Designing a small binder for an RNA polymerase beta-subunit

How can a small protein grip a surface that is both oily and acidic? This site on the RNA polymerase beta-subunit of Treponema primitia is mostly helical, with methionines, leucines and phenylalanines lying among aspartates and glutamates. A binder has to cover the nonpolar groups without stranding charges away from water.

Target sequence: MNDSVYKSHGYEGRDEYLENLADDYGVDSMIINAIAEMLGPDEDFDGLLSDLEDFEYFGLLDDFRKKGEAVNGN

Starting binder, 88 residues: SPPPRVFYRRPDGEIVEGNYPGQDAAMVAFEIKDFRVEAEFEGGLYTVRLYRYDEEKDEYVLLAEETVKSGREAREYLASWLRKYARQ

The predicted pose of the binder on its target:
């Protein structure tokens, strides 16, 4: 809700930040948005990133990869 | 394995699958691989749950649940549970 933290990181707001995270991982944004909703916006630059690293490590993002673009980092 | 799903429950009880643009969901859940994760928001508290699909019962079975006061605590429990249950 306070957009200043997102602007200090180069984003117009939370929605753009979350879309860019989904783009970085190559996944449908629905899983990013779900984890972000679970943790709340205070964790967007901390716990959310930690969860995404964990999810990637355990292969939990694989089924959210975009069709024809899904690449599992081996 | 089951297809991945994401869904939310609105305060009025309506279930929305996929994306929910509001920030007022009463619950968010996602199902990935054998796991289901739920976060329910009530009275300023977060109840976070981890389930695993049991093929013999054809249902998700609760593995862990905690009620906490913050998303940081919820994240810490989820990280702990993934290390315990997802390493297999």
């Amino acid at each position: 809700m306070n957009d200043s933290v997102y602007k200090s990181h180069g984003y117009e707001g939370r929605d753009e930040y979350l879309e860019n995270l989904a783009d970085d991982y190559g996944v449908d944004s629905m899983i990013i948005n779900a984890i972000a909703e679970m943790l709340g916006p205070d964790e967007d630059f901390d716990g959310l990133l930690s969860d995404l690293e964990d999810f990637e490590y355990f292969g939990l993002l694989d089924d959210f990869r975009k069709k024809g673009e899904a690449v599992n980092g081996n | 394995s089951p297809p991945p799903r994401v869904f939310y429950r609105r305060p009025d009880g309506e279930i929305v699958e996929g994306n929910y643009p509001g920030q007022d969901a009463a619950m968010v859940a996602f199902e990935i691989k054998d796991f289901r994760v739920e976060a329910e928001f009530e009275g300023g508290l977060y109840t976070v749950r981890l389930y695993r699909y049991d093929e013999e019962k054809d249902e998700y079975v609760l593995l862990a649940e905690e009620t906490v006061k913050s998303g940081r605590e919820a994240r810490e429990y989820l990280a702990s549970w993934l290390r315990k249950y997802a390493r297999q």

All structures and outcomes here are model predictions, and none has been checked in the laboratory. The binder meets the target with a sheet, a helix and nearby loops. Each variant is made from the reference, the best design so far, and compared with it. Changes are always in the binder, and target residues are marked as such.

What does Y8P+R72K do to the starting design? Y8, in the first strand, rests against target E37, while R72, in the helix, forms a salt bridge with target E43. Computed binding goes down sharply, and no reliable pose emerges. Lysine keeps the charge, so the likelier culprit is proline, which lacks the backbone NH used in strand pairing.

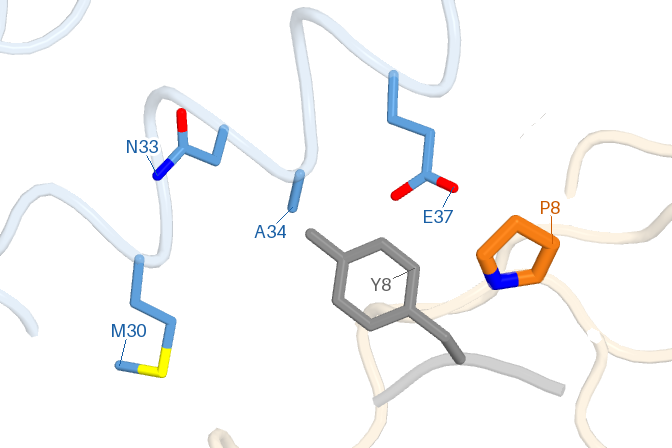
Y8P near target M30, N33, A34 and E37, with the old side chain gray, the new one orange and target residues blue. Throughout, dashed lines are the polar contacts of just the one model drawn; some don't hold up in repeat predictions, and the text doesn't count them.

How does G71P+R72E fare? G71, in the helix, grazes target L39 and E43, next to the R72 salt bridge. The pair is predicted to impair binding. P71 only brushes target L39, and E72 puts a negative charge near target E43. Repulsion is a plausible cause, though proline may also constrain the backbone unfavorably.

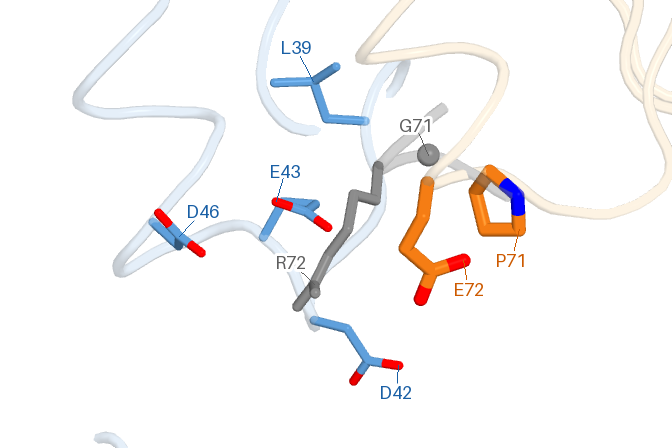
R72E and G71P with target L39, D42, E43 and D46.

What follows from A25Y+V28H? Loop residue A25 hardly reaches target E37, whereas V28, in the third strand, lies against target A34, E37 and M38. This variant is expected to hurt badly, and it has no dependable pose. A larger, polar histidine may fit poorly in the valine's place, but the tyrosine could contribute too.

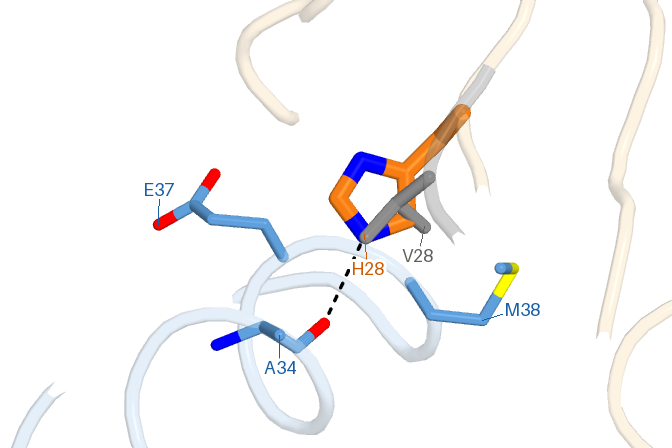
V28H with target A34, E37 and M38.

What is the effect of N19D+R75H? N19, in a loop, touches target M30 and hydrogen bonds to target N33. R75, in the helix, lies along target L39, G47 and S50. Computed binding is about unchanged. D19 holds no steady contact, while H75 hydrogen bonds to target D51 and the backbone of target G47. Gains may offset losses, or neither position may matter much.

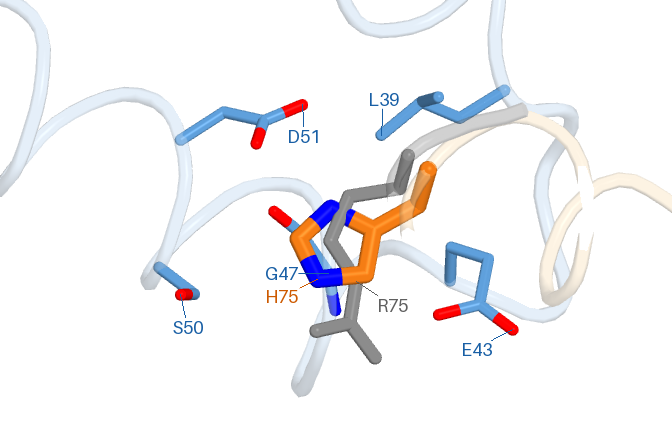
R75H with target L39, E43, G47, S50 and D51.

How does K33L+L78I compare? Loop residue K33 touches target L60 and pairs with target D63, and L78, in the helix, contacts target M38 and F55. The variant is inferior by the score. L33 keeps the nonpolar contact but cannot form the salt bridge. I78 no longer reaches target F55, and binder L82 and A86 lose target F58. Either the missing charge or looser helix packing could be responsible.

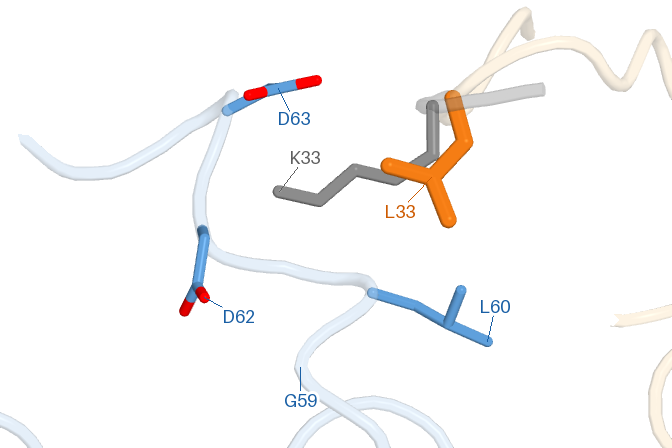
K33L with target G59, L60, D62 and D63.

What happens with Y46R alone? Y46, in the fifth strand, only skims target M38 and L39. The change is predicted to improve binding and is carried into the reference. R46 hydrogen bonds to the backbone of target L39. A flexible, positive side chain may suit this acidic target better, or the benefit may come from removing an awkward ring.

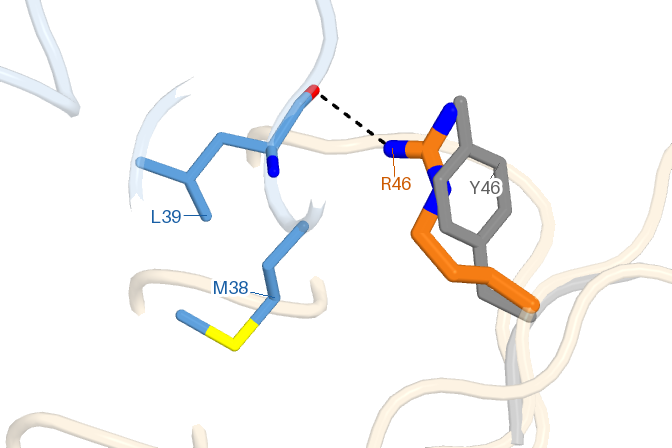
Y46R with target M38 and L39.

What about R72A? In the new reference, R72 makes only glancing contact with target E43. Computed binding holds roughly steady, so the arginine stays. A72 grazes the same residue, suggesting that a positive charge here adds little.

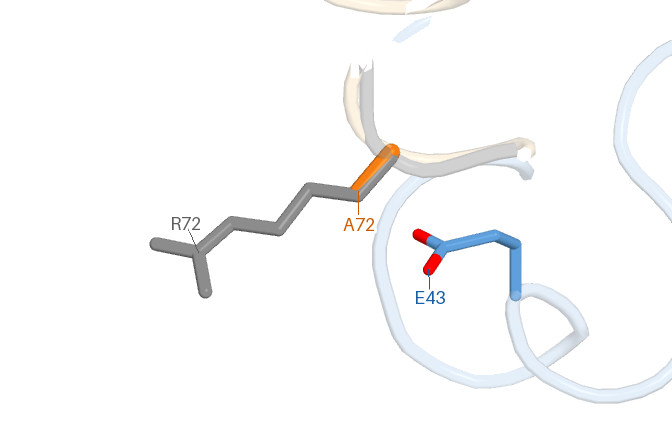
R72A beside target E43.

What comes of V28H+I32H? V28 sits on target A34, E37 and M38, and I32, in the same strand, meets target F55, L60 and F64. The pair is predicted to destabilize the complex greatly. H28 loses target A34, and H32 loses target F55 despite gaining a hydrogen bond to the backbone of target L60. Binder V6 and Y8 also shed contacts. Polar rings probably fit this oily surface poorly. Both variants containing V28H fare badly, although neither isolates it.

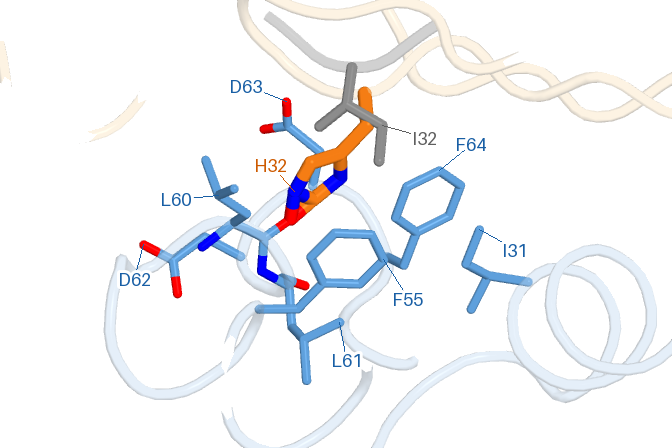
I32H among target I31, F55, L60, D63 and F64.

Where does A25V+D34N lead? Both positions are in loops, where A25 brushes target E37 and D34 has no lasting target contact. The score is essentially level, and neither change is kept. V25 now rests on target E37, N34 still makes no steady contact, and binder L78 and L82 each lose one. The extra packing at this edge apparently brings no net benefit.

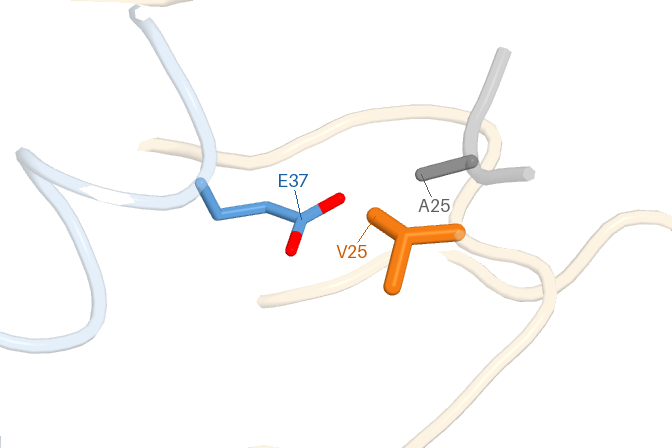
A25V beside target E37.

How does G71A+R75M turn out? G71 lies just within reach of target L39 and E43, and R75 contacts target L39, G47, S50 and D51. Computed binding goes down. A71 presses against target L39 and E43, M75 retains only target G47, and binder L78 loses target M38 and F55. The added methyl may nudge the helix away, although the methionine's share cannot be separated.

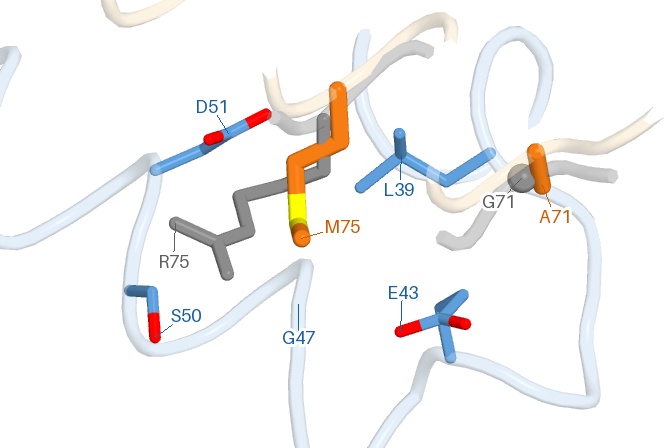
R75M and G71A with target L39, E43, G47, S50 and D51.

What does P4N+I32A do? P4, in the opening loop, sits against target D63 and F64, while I32 contacts target F55, L60 and F64. The variant is superior by the score and becomes the reference. N4 merely grazes target M30, and A32 keeps only target L60. Binder K33, however, gains contacts with target G59 and L60 and a hydrogen bond to the backbone of target F58. A smaller residue at 32 may let the adjoining loop settle closer, but the credit belongs to the pair.

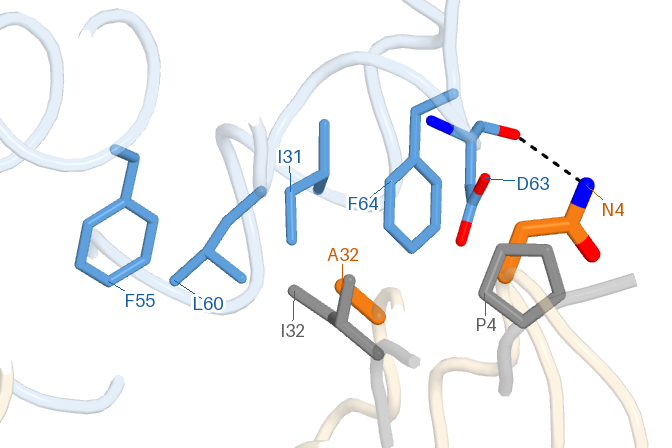
I32A and P4N with target I31, F55, L60, D63 and F64.

And N4P+F35R? N4 is scarcely in touch with target M30, and F35, in the fourth strand, just reaches target L60. These changes are predicted to stabilize the complex, and both are carried forward. The restored proline again covers target D63 and F64, R35 lies on target L60, and binder K33 forms a salt bridge with target D62. Recovered packing and added positive charge near an acidic stretch could both help.

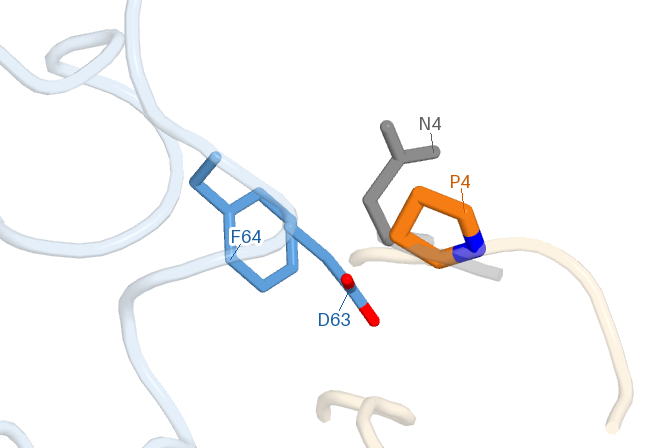
N4P with target D63 and F64.

What is the result of Y8L+A32I? Y8 lies against target E37, and A32 against target L60. The combination is expected to hurt severely. L8 has no steady contact, while I32 touches target L60 and F64, and binder F30 loses target I35. Earlier references accommodated I32, which casts suspicion on losing the tyrosine, though renewed bulk at 32 may add to the cost.

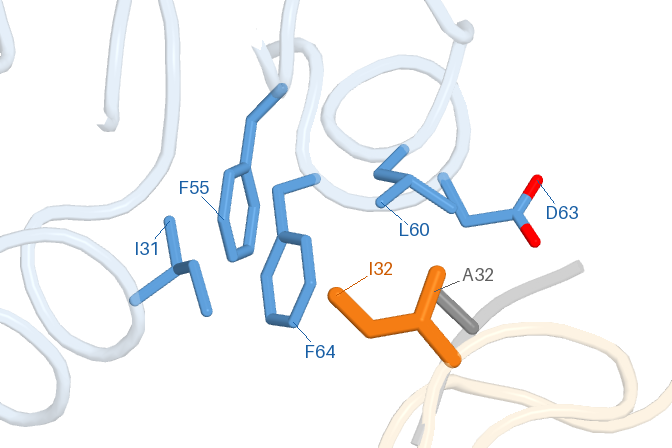
A32I with target I31, F55, L60, D63 and F64.

How does A39T+R46G perform? A39, in the fourth strand, touches target M38, and R46 hydrogen bonds to the backbone of target M38 and L39. The pair is predicted to impair binding. T39 keeps its contact, but G46 makes none that lasts. Glycine may loosen the strand, or the threonine hydroxyl may sit poorly beside methionine.

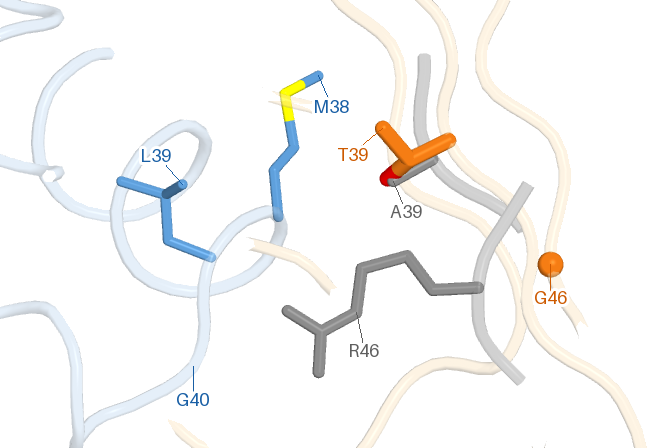
R46G and A39T with target M38, L39 and G40.

What about N19P+A39V? N19 contacts target M30 and N33, and A39 meets target M38. Predicted binding barely moves, and the reference stands. P19 only skims target M30, while V39 still packs against target M38. The hydrogen bond from 19 again looks dispensable, and 39 seems to have room for a modest nonpolar group. Binder Y8 also loses target E37, so that contact alone is unlikely to explain the earlier results at position 8.

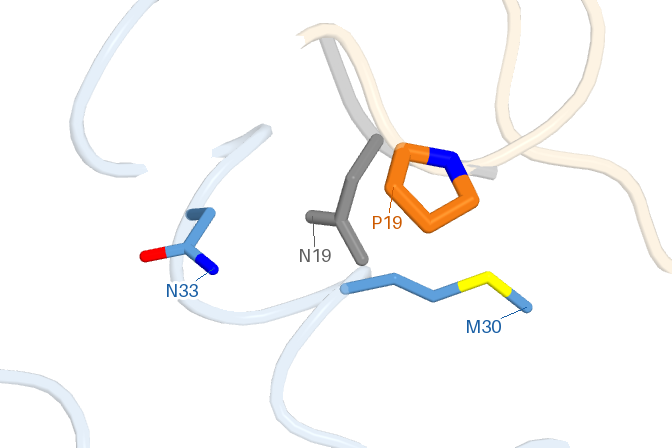
N19P with target M30 and N33.

What happens with R46A+R75A? R46 bonds to the backbone of target M38 and L39, and R75 lies along target L39, G47 and D51. Computed binding stays about the same, and neither change is adopted. A46 has no steady contact, A75 still touches target L39 and G47, and binder F41 regains target M38. Neither arginine appears essential. Y46R may therefore owe much to removing tyrosine, and lost hydrogen bonds alone probably do not account for A39T+R46G.

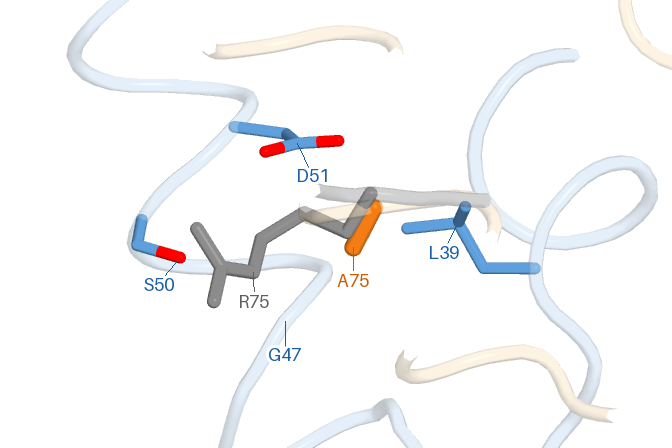
R75A with target L39, G47, S50 and D51.

How does R72S compare? In this reference, R72 forms a salt bridge with target D46 and hydrogen bonds through its backbone to target E43. The score shows no real difference, so the reference is retained. S72 keeps the backbone bond and loses the salt bridge, which is probably worth little in competition with water.

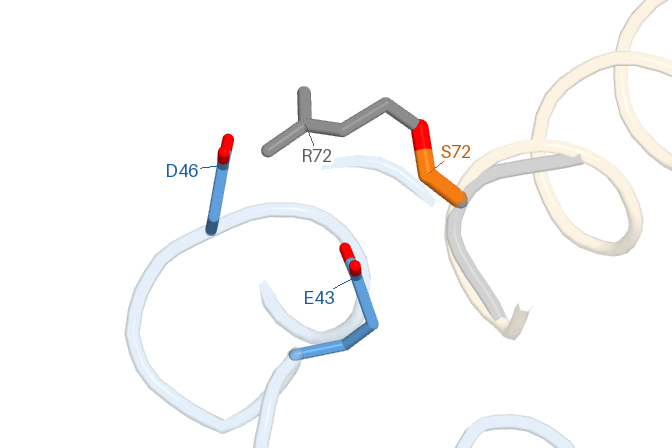
R72S with target E43 and D46.

What does V6A+E31D do? V6, in the first strand, nestles against target M30, I31 and F64, while E31, in the third, hardly touches target F64. Computed binding falls steeply, with no trustworthy pose to inspect. Trimming the valine probably leaves a gap in the nonpolar interface, although aspartate is also less suited to strands than glutamate.

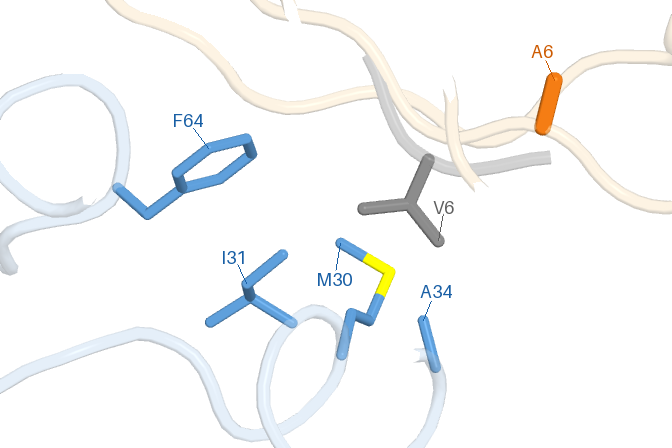
V6A with target M30, I31, A34 and F64.

The best design overall is the reference reached with N4P+F35R. It differs from the start by I32A+F35R+Y46R, has a confidently modelled interface, and is predicted to bind far better.

Final binder: SPPPRVFYRRPDGEIVEGNYPGQDAAMVAFEAKDRRVEAEFEGGLRTVRLYRYDEEKDEYVLLAEETVKSGREAREYLASWLRKYARQ

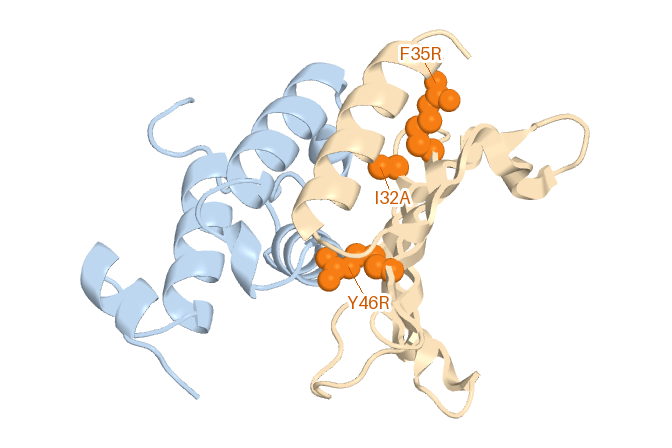
The whole final complex, with the target pale blue, the binder pale orange and the side chains that differ from the start as orange spheres.

For this target, the predictions favor a nonpolar center. Binder V6, V28 and F30 cover target M30, I31, A34, I35, M38, F55 and F64, while binder L82 and A86 meet target F58. F30, L82 and A86 are never varied, so their role rests on contacts alone. The favored design also has proline at 4, tyrosine at 8, leucine at 78, and small residues at 32, 39 and 71.

Around the rim, the predictions favor K33 near target D62 and D63, arginine at 35, and arginine over tyrosine at 46, where alanine also appears acceptable. Positions 19, 72 and 75 tolerate several side chains. The changes to avoid are histidine in the oily center, proline or glycine in the strands, replacing Y8, shrinking V6, enlarging G71, and placing an acid beside target E43. Each of these warnings comes from paired changes, so the blame on any one residue remains an inference.